# Shaping a helical minibinder against TolA

The target is TolA from Nitrobacteraceae, possibly a single domain of the protein.

Target sequence: MMLGLPPELPVEPKDAPRDDGGDAKDSIGAKLPPEVIAELRRRLRSCAKLPAGVAPTDPVRIKLRAVFATDGTLARPPILIEAPPSAKGVAIVKSATSALQACQPYKMLPADKYEEWKVLDLPFTPQDFGGG

Starting binder, 79 residues: SIEEELREELRNLKELYLVLKKEGKDADEEEKKIYKKIYENKKEDVEELAKEVGDEELRKEAESFIKRFEKFLEEIMNQ

Co-folded model of the target and the binder:
Amino acid sequence: MMLGLPPELPVEPKDAPRDDGGDAKDSIGAKLPPEVIAELRRRLRSCAKLPAGVAPTDPVRIKLRAVFATDGTLARPPILIEAPPSAKGVAIVKSATSALQACQPYKMLPADKYEEWKVLDLPFTPQDFGGG
Amino acid sequence: SIEEELREELRNLKELYLVLKKEGKDADEEEKKIYKKIYENKKEDVEELAKEVGDEELRKEAESFIKRFEKFLEEIMNQ
């Protein structure tokens, strides 16, 4: 039991809201292999720093759009899709944007499935920032 | 209802306004861009709802607040 780090397979919390936030798997290239998605999340956690003033339990959720080049680098700065109107939301956006830029290239993304990951909408919560 | 949604989105804009009043002058350039993006996204939501709402006083309130917000945002961004 490792703190629920990589959400190991068969377990999908059935009460996850579905529409716009789905937890990790539904808002990220659903046709990518689950192990690729898990590795992507692990990579992002390794680069992400929880901002000062934000607690892991804060109910903050943002969404960034990542646009990738075929080599797994970012083709443009991440695009803000959704954030709450608050200083904590701004802090999480700033840190998540920095993490996305710092951790490129994303070599786990399979070149032969580029159309599945060329554009990914990535949700972030404070727990995604290295929850420990 | 559309009215309830518009009031909620307008409340969220007003909260953002208060945050900017307290922290916007000291925000660095990156934070200012983020605030601006949050505003732009929320403004779009408010404007879409305002076009559909039947309560004309609420619609005018929303449009007026957006104009006030944009003046304030321009002042913050130009510092």

The site on the target runs from Pro78 through a strand (Leu80, Ile81, Glu82) and a loop (Ala83, Pro84, Pro85, Ser86) into a helix (Ala87, Val90, Val93, Lys94, Thr97). All structures and binding changes here come from a computer model's assessment of each variant, not from measurement. Each trial makes substitutions in the best binder so far, the parent, and is compared with it.

## Leu16 to Met, Glu30 to Asp

Leu16, in the binder's first helix, rests on the target's Pro85; Glu30, in its second, lies against the target's Lys94. What follows from Met at 16 and Asp at 30?

Predicted binding is weaker. Met16 still meets Pro85, but Asp30 hardly reaches Lys94. Asp keeps the charge on a shorter side chain, so reach may matter.

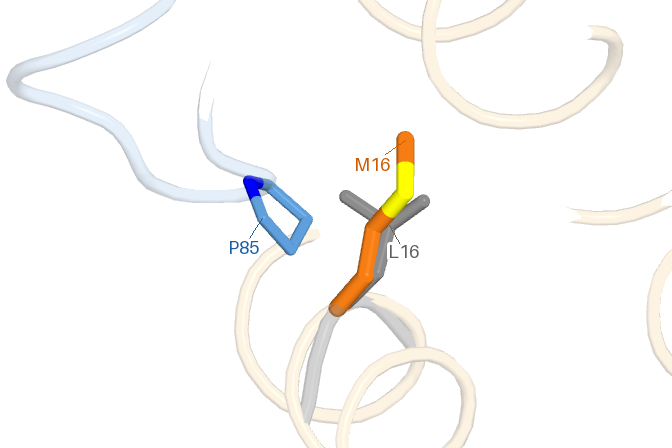
Leu16 to Met by the target's Pro85, with the old side chain gray, the new one orange and target residues blue. Only one of the repeated predictions is pictured each time, with dashes for its possible hydrogen bonds; the discussion ignores those that don't recur across predictions.

## Glu23 to His, Glu30 to Ser, Lys33 to Arg, Ile34 to Thr

Glu23 grazes the target's Ala87, Glu30 meets its Lys94, and Lys33 has no lasting contact. Ile34 covers Val90, Val93 and Lys94 on the target helix. How do His, Ser, Arg and Thr fare in their respective places?

Predicted affinity is much lower. His23 settles on Ala87 and Arg33 stays free, but Ser30 only brushes Lys94 and Thr34 lets go of it. Uncovering that lysine from two positions could explain the drop.

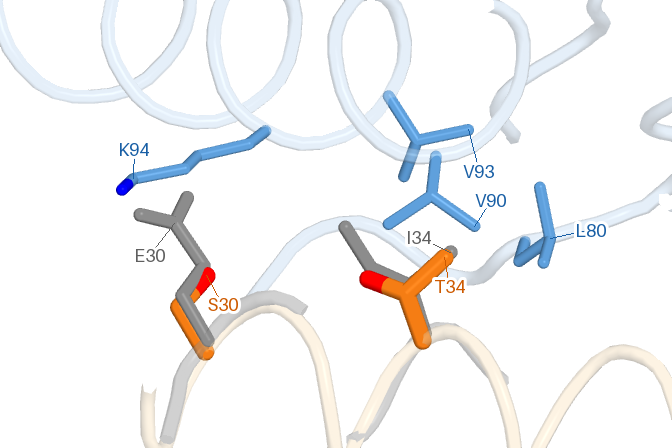
Ile34 to Thr and Glu30 to Ser near the target's Leu80, Val90, Val93 and Lys94.

## Tyr35 to Leu, Lys37 to Ile

In the second helix, Tyr35 leans on the target's Val90 and Lys37 on its Leu80. What happens with Leu35 and Ile37?

Predicted binding is far weaker, and the model cannot place the binder reliably. Both newcomers are hydrophobic, like their intended-looking partners in composition, so shape may be the difficulty, though neither can be singled out.

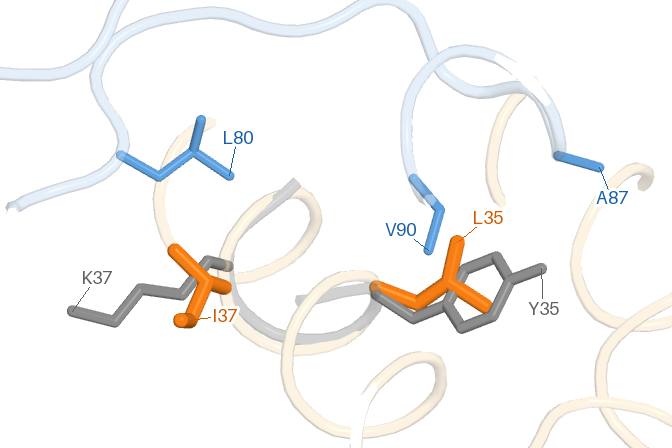
Tyr35 to Leu and Lys37 to Ile, with the target's Leu80, Ala87 and Val90.

## Glu15 to Gln, Lys42 to His, Asp45 to Lys, Glu57 to Ala

Glu15 skims the target's Pro85, while Lys42, Asp45 and Glu57 hold no steady contact. What do Gln15, His42, Lys45 and Ala57 bring?

Predicted binding is stronger, and all four substitutions enter the parent. Gln15 packs against Pro85, His42 lightly touches the target's Ala83 and Pro85, and the other two stay clear. Neutral side chains may suit this nonpolar loop, but the credit cannot be divided.

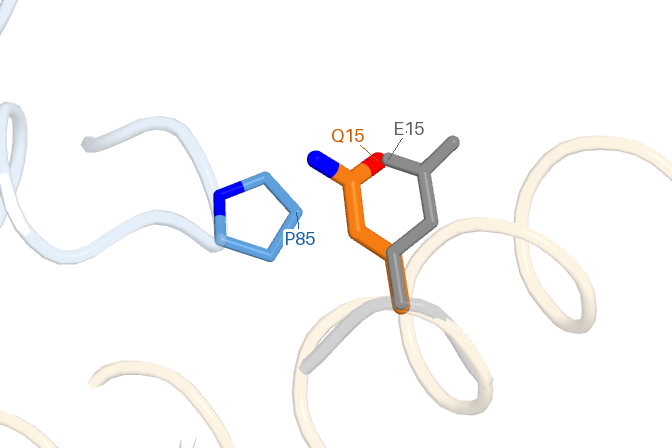
Glu15 to Gln beside the target's Pro85.

## Asp28 to Tyr, Asn41 to His

Asp28, in a binder loop, forms a salt bridge with the target's Lys94. Asn41, in the second helix, hydrogen-bonds to the backbone of the target's Ile81. What comes of Tyr28 with His41?

Predicted affinity falls sharply, with no dependable bound arrangement. Tyrosine cannot supply the negative charge for the bridge, a plausible cause, although His41 may contribute.

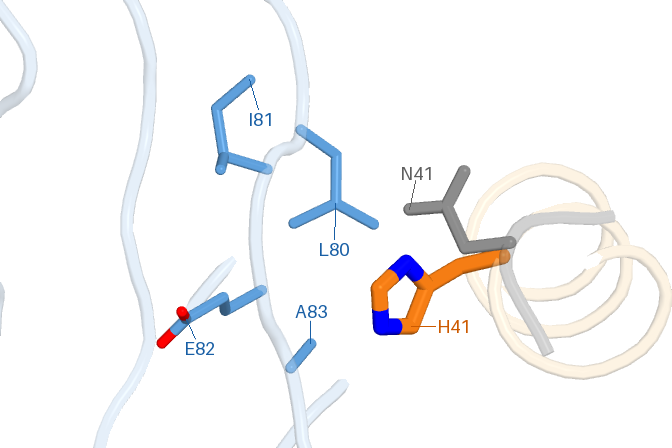
Asn41 to His near the target's Leu80, Ile81, Glu82 and Ala83.

## Asp28 to Glu, Asn41 to Arg

Take the same salt bridge and backbone bond. What if Asp28 becomes Glu and Asn41 becomes Arg?

Predicted binding is essentially unchanged, and the parent stays. Glu28 keeps the bridge, while Arg41 bonds to the target's Leu80 backbone and lies against Ile81. The binder's Ile38 gains Leu80 and His42 bonds to the Ala83 backbone, but Glu31 loses its packing against Lys94, and Lys37 against Leu80. Preserving an acid and a hydrogen-bond donor seems to let these changes balance.

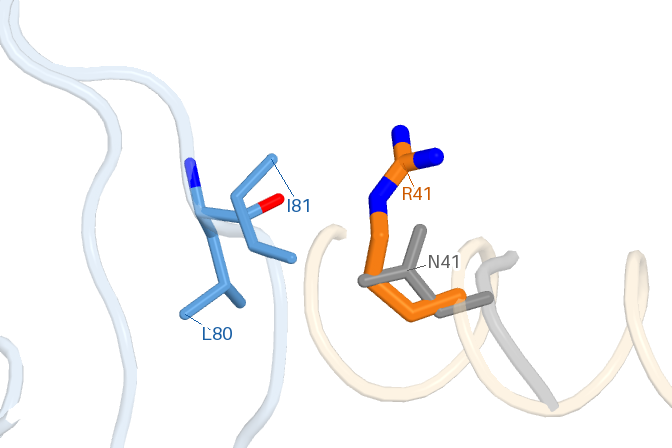
Asn41 to Arg beside the target's Leu80 and Ile81.

## Ile34 to Val, Tyr35 to Met

Ile34 spans the target's Val90, Val93 and Lys94, and Tyr35 adjoins Val90. How does the pair Val34 and Met35 compare?

Predicted affinity is lower, though both keep their partners. The binder's Ile38 picks up Val90 as Glu31 loses it, and His42 bonds to the target's Ala83 backbone. These contacts offer no clear explanation.

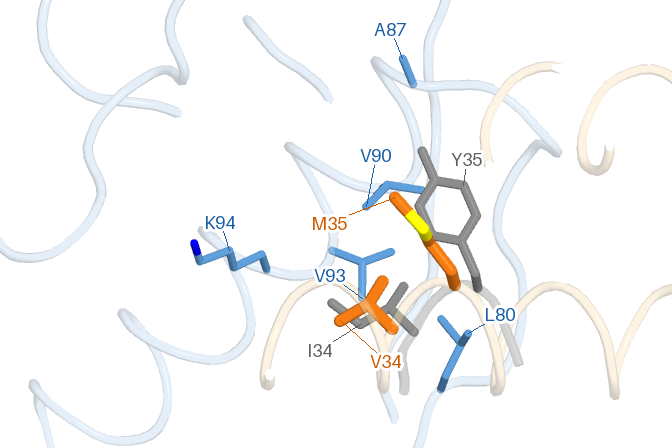
Ile34 to Val and Tyr35 to Met, with the target's Leu80, Ala87, Val90, Val93 and Lys94.

## Leu6 to Ala, Ile38 to Val

Leu6, in the first helix, has no steady target contact; Ile38, in the second, sits on the target's Ala83. What does trimming them to Ala and Val do?

Predicted binding is stronger, so both are carried forward. Ala6 remains apart, and Val38 packs against the target's Leu80, which Lys37 largely releases. His42 bonds to the Ala83 backbone. The smaller valine may seat the helix better, though Ala6 could act indirectly.

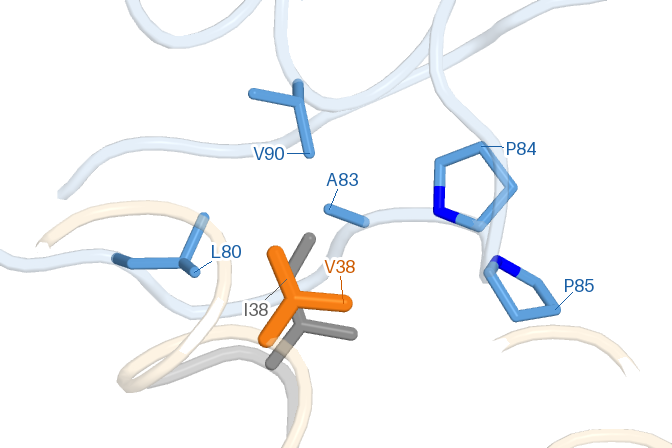
Ile38 to Val among the target's Leu80, Ala83, Pro84, Pro85 and Val90.

## Glu30 to Asp, Asn41 to Met

Glu30 lies along the target's Lys94, and Asn41 bonds to its Ile81 backbone. Where do Asp30 and Met41 leave the design?

Predicted affinity is lower. Met41 stretches across target residues Leu80 to Ala83 but lacks the hydrogen bond, and Asp30 again scarcely meets Lys94. Broader packing apparently fails to offset one or both losses.

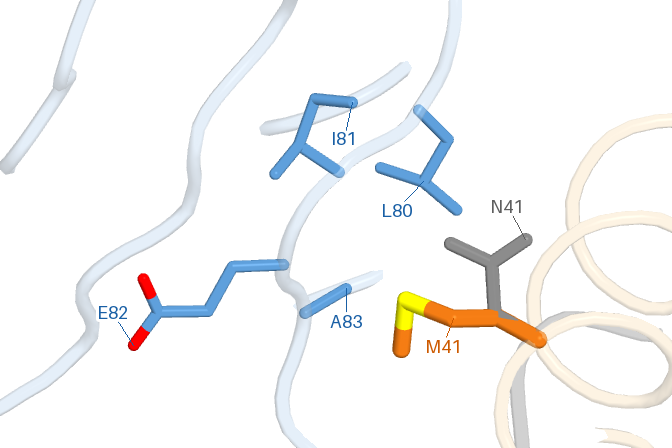
Asn41 to Met along the target's Leu80, Ile81, Glu82 and Ala83.

## Glu23 to Asp, Asp28 to Asn, Glu30 to Gln, Glu31 to Leu

Glu23 brushes the target's Ala87. Asp28, Glu30 and Glu31 surround its Lys94, with 28 and 31 forming salt bridges. What results from Asp23, Asn28, Gln30 and Leu31?

Predicted binding is much weaker, and no trustworthy complex emerges. The acids around the positive lysine are all gone, which probably removes an electrostatic anchor.

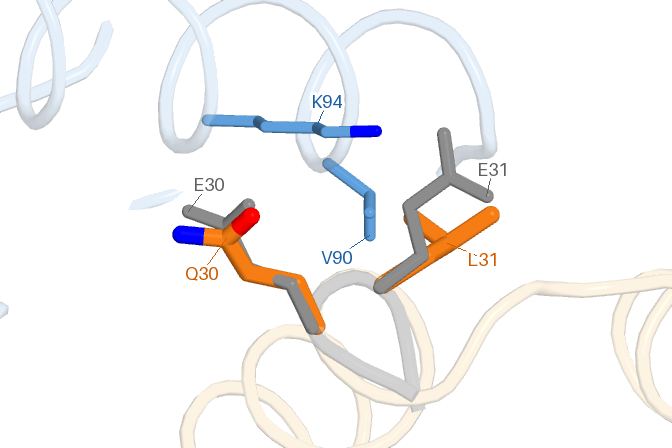
Glu31 to Leu and Glu30 to Gln, laid onto the parent's pose by the target's Val90 and Lys94.

## Lys37 to Met, His42 to Val

Lys37 now just grazes the target's Leu80, while His42 bonds to its Ala83 backbone and rests on Pro85. What is the effect of Met37 with Val42?

Predicted affinity drops steeply, and the binder shifts. Met37 reaches the target's Leu80 and Thr97, and Asn41 gains packing and a backbone bond at Leu80. Val42, however, loses hold of the loop. Its side chain cannot hydrogen-bond, making it the likelier cause.

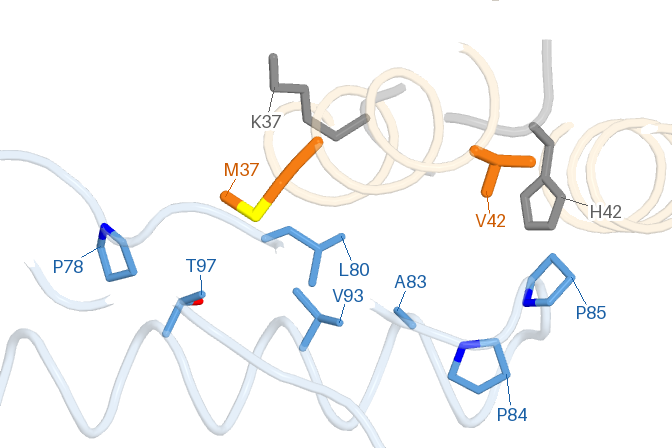
Lys37 to Met and His42 to Val, with the target's Leu80, Ala83, Pro85 and Thr97.

## Glu23 to Ile, Glu31 to Pro, Tyr35 to Phe, Lys37 to Leu

Glu23 and Lys37 lightly touch the target's Ala87 and Leu80, Glu31 bridges to its Lys94, and Tyr35 meets its Val90. How do Ile23, Pro31, Phe35 and Leu37 perform?

Predicted binding is far weaker, leaving the binder's position uncertain. Proline removes a salt bridge and may disturb the second helix, but the other substitutions cannot be cleared.

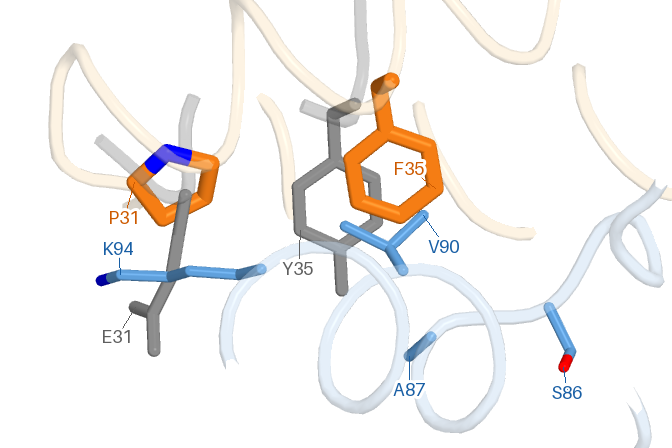
Tyr35 to Phe and Glu31 to Pro near the target's Ser86, Ala87, Val90 and Lys94.

## Val19 to Tyr, Glu30 to Gln

Val19, in the first helix, nestles against the target's Ser86 and Ala87; Glu30 flanks its Lys94. What about Tyr19 together with Gln30?

Predicted affinity is much lower, without a credible docked structure. The large ring may crowd the target, and Gln30 gives up a charge near the lysine.

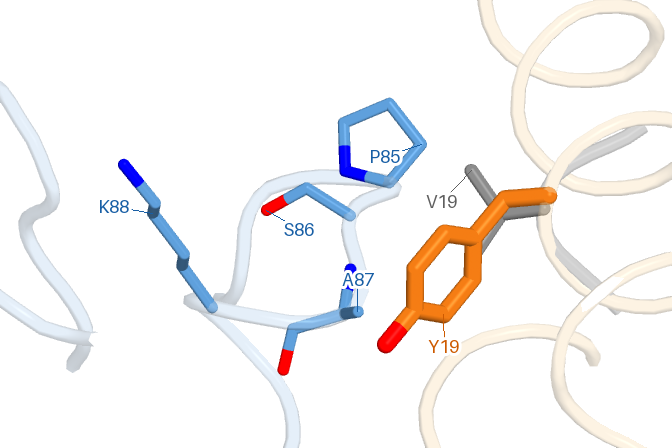
Val19 to Tyr, laid onto the parent's pose by the target's Pro85, Ser86, Ala87 and Lys88.

## Asn12 to Asp, Glu30 to Ser

Asn12, in the first helix, contacts the target's Pro85, and Glu30 its Lys94. How does the design respond to Asp12 and Ser30?

Predicted binding is weaker. Asp12 keeps Pro85, while Ser30 hardly touches Lys94. Short side chains at 30 repeatedly loosen this contact, though a charge beside the proline could also cost something.

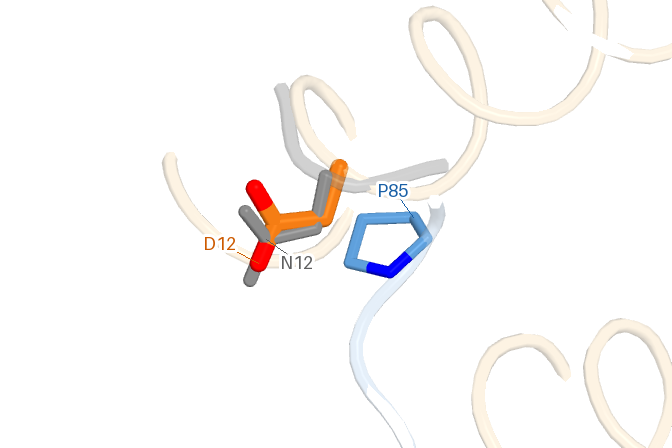
Asn12 to Asp beside the target's Pro85.

## Tyr35 to Asp, Lys37 to Glu

Tyr35 covers the target's Val90, and Lys37 skims its Leu80. What happens when they become Asp and Glu?

Predicted affinity falls a long way, and the model finds no convincing placement. Carboxylates are costly to bury and probably suit these hydrophobic partners poorly.

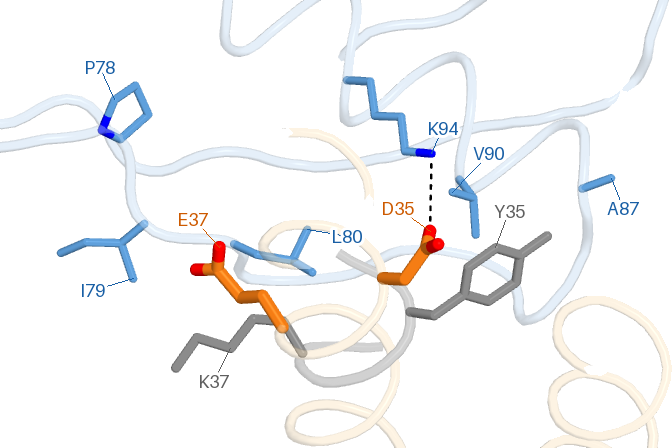
Tyr35 to Asp and Lys37 to Glu, with target residues including Leu80, Ala87, Val90 and Lys94.

## Asn12 to Asp, Val19 to Ala, Glu23 to His, Glu31 to Val

Asn12, Val19 and, faintly, Glu23 line the target from Pro85 to Ala87, while Glu31 bridges to its Lys94. What do Asp12, Ala19, His23 and Val31 produce?

Predicted binding is much weaker, and the complex is poorly defined. Val31 cannot form the bridge and Ala19 offers less surface for packing; either may be responsible.

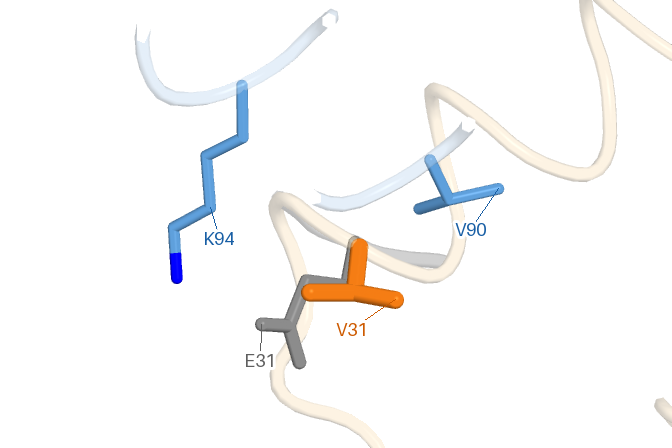
Glu31 to Val, laid onto the parent's pose by the target's Val90 and Lys94.

## Gln15 to Met, Leu16 to Tyr, Val38 to Trp, His42 to Thr

Gln15, Leu16 and His42 gather around the target's Pro85, His42 also bonds to its Ala83, and Val38 meets its Leu80. How do Met15, Tyr16, Trp38 and Thr42 fit?

Predicted affinity is far lower, with no reliable binding geometry. The big aromatic rings may overfill the interface, and Thr42 may fall short of the backbone.

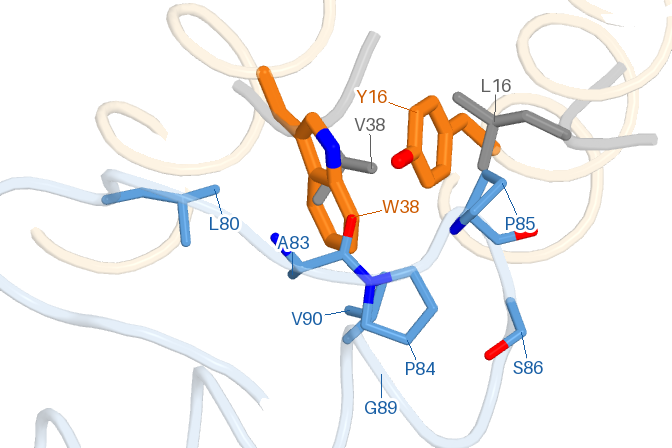
Val38 to Trp and Leu16 to Tyr, with target residues including Leu80, Ala83, Pro85 and Val90.

## Glu8 to Met, Asp26 to Lys, Glu31 to Ile, Asn78 to Ala

Of the binder's Glu8, Asp26, Glu31 and Asn78, only Glu31 steadily engages the target, through packing and a salt bridge at Lys94. What follows from Met8, Lys26, Ile31 and Ala78?

Predicted binding weakens greatly. Ile31 packs against the target's Val90 and Lys94 without a bridge, and the others stay out of contact. This points to the charge at 31, although indirect effects remain possible.

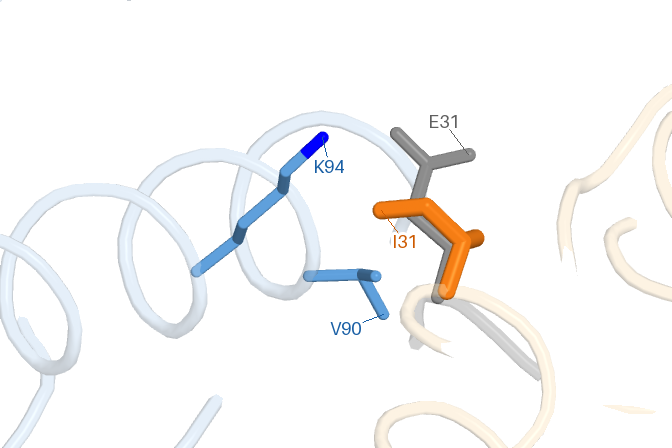
Glu31 to Ile beside the target's Val90 and Lys94.

## Ile34 to Thr, Lys37 to Met

Ile34 lies over the target's Val90, Val93 and Lys94, and Lys37 grazes its Leu80. What do Thr34 and Met37 do together?

Predicted affinity is higher, and both are kept. Thr34 retains its predecessor's partners, and Met37 packs against Leu80. The binder's Val38 gains Val93, while Asn41 adds packing and a backbone bond at Leu80. Flexible, uncharged methionine plausibly suits the leucine. Each substitution appeared earlier in a much poorer variant, but here Glu30 and His42 remain, suggesting that context matters.

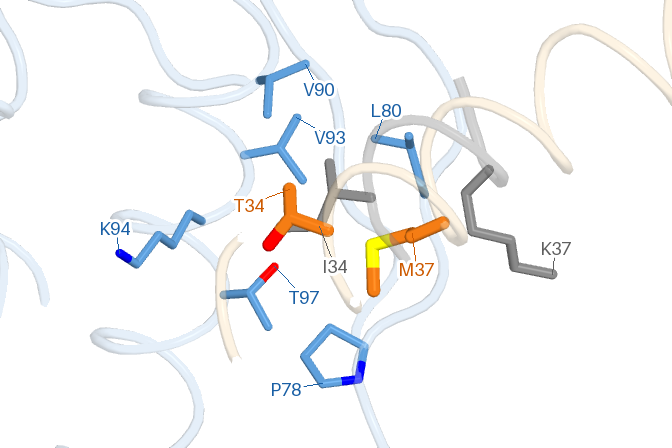
Ile34 to Thr and Lys37 to Met among the target's Leu80, Val90, Val93, Lys94 and Thr97.

## What this target wants

The best design overall carries Ala6, Gln15, Thr34, Met37, Val38, His42, Lys45 and Ala57. Its predicted binding is far stronger than the starting binder's, and its interface is modelled with confidence.

Final binder: SIEEEAREELRNLKQLYLVLKKEGKDADEEEKKTYKMVYENHKEKVEELAKEVGDEALRKEAESFIKRFEKFLEEIMNQ

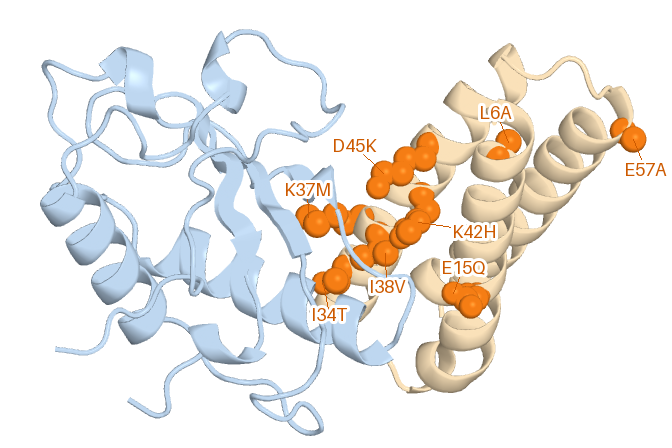
The final complex, with the target pale blue, the binder pale orange and the substituted side chains as orange spheres.

The predictions favor acids around the target's Lys94: Asp or Glu at binder position 28, and Glu at 30 and 31. On the hydrophobic patch of the target's Leu80, Val90 and Val93, they favor compact Thr34 and Val38 alongside Tyr35 and Met37. The target's backbone at Leu80, Ile81 and Ala83 suits hydrogen-bonding side chains, here Asn41 and His42, with Arg41 tolerated in an earlier parent. Its stretch from Pro85 to Ala87 suits the neutral, moderately sized Asn12, Gln15, Leu16 and Val19.

Since substitutions always came in groups, the cautions are inferences too. The predictions argue against neutralizing the acids near Lys94, shortening Glu30, replacing Tyr35, putting acids on the hydrophobic patch, placing large rings at 16, 19 or 38, and trading salt bridges or backbone hydrogen bonds for packing alone.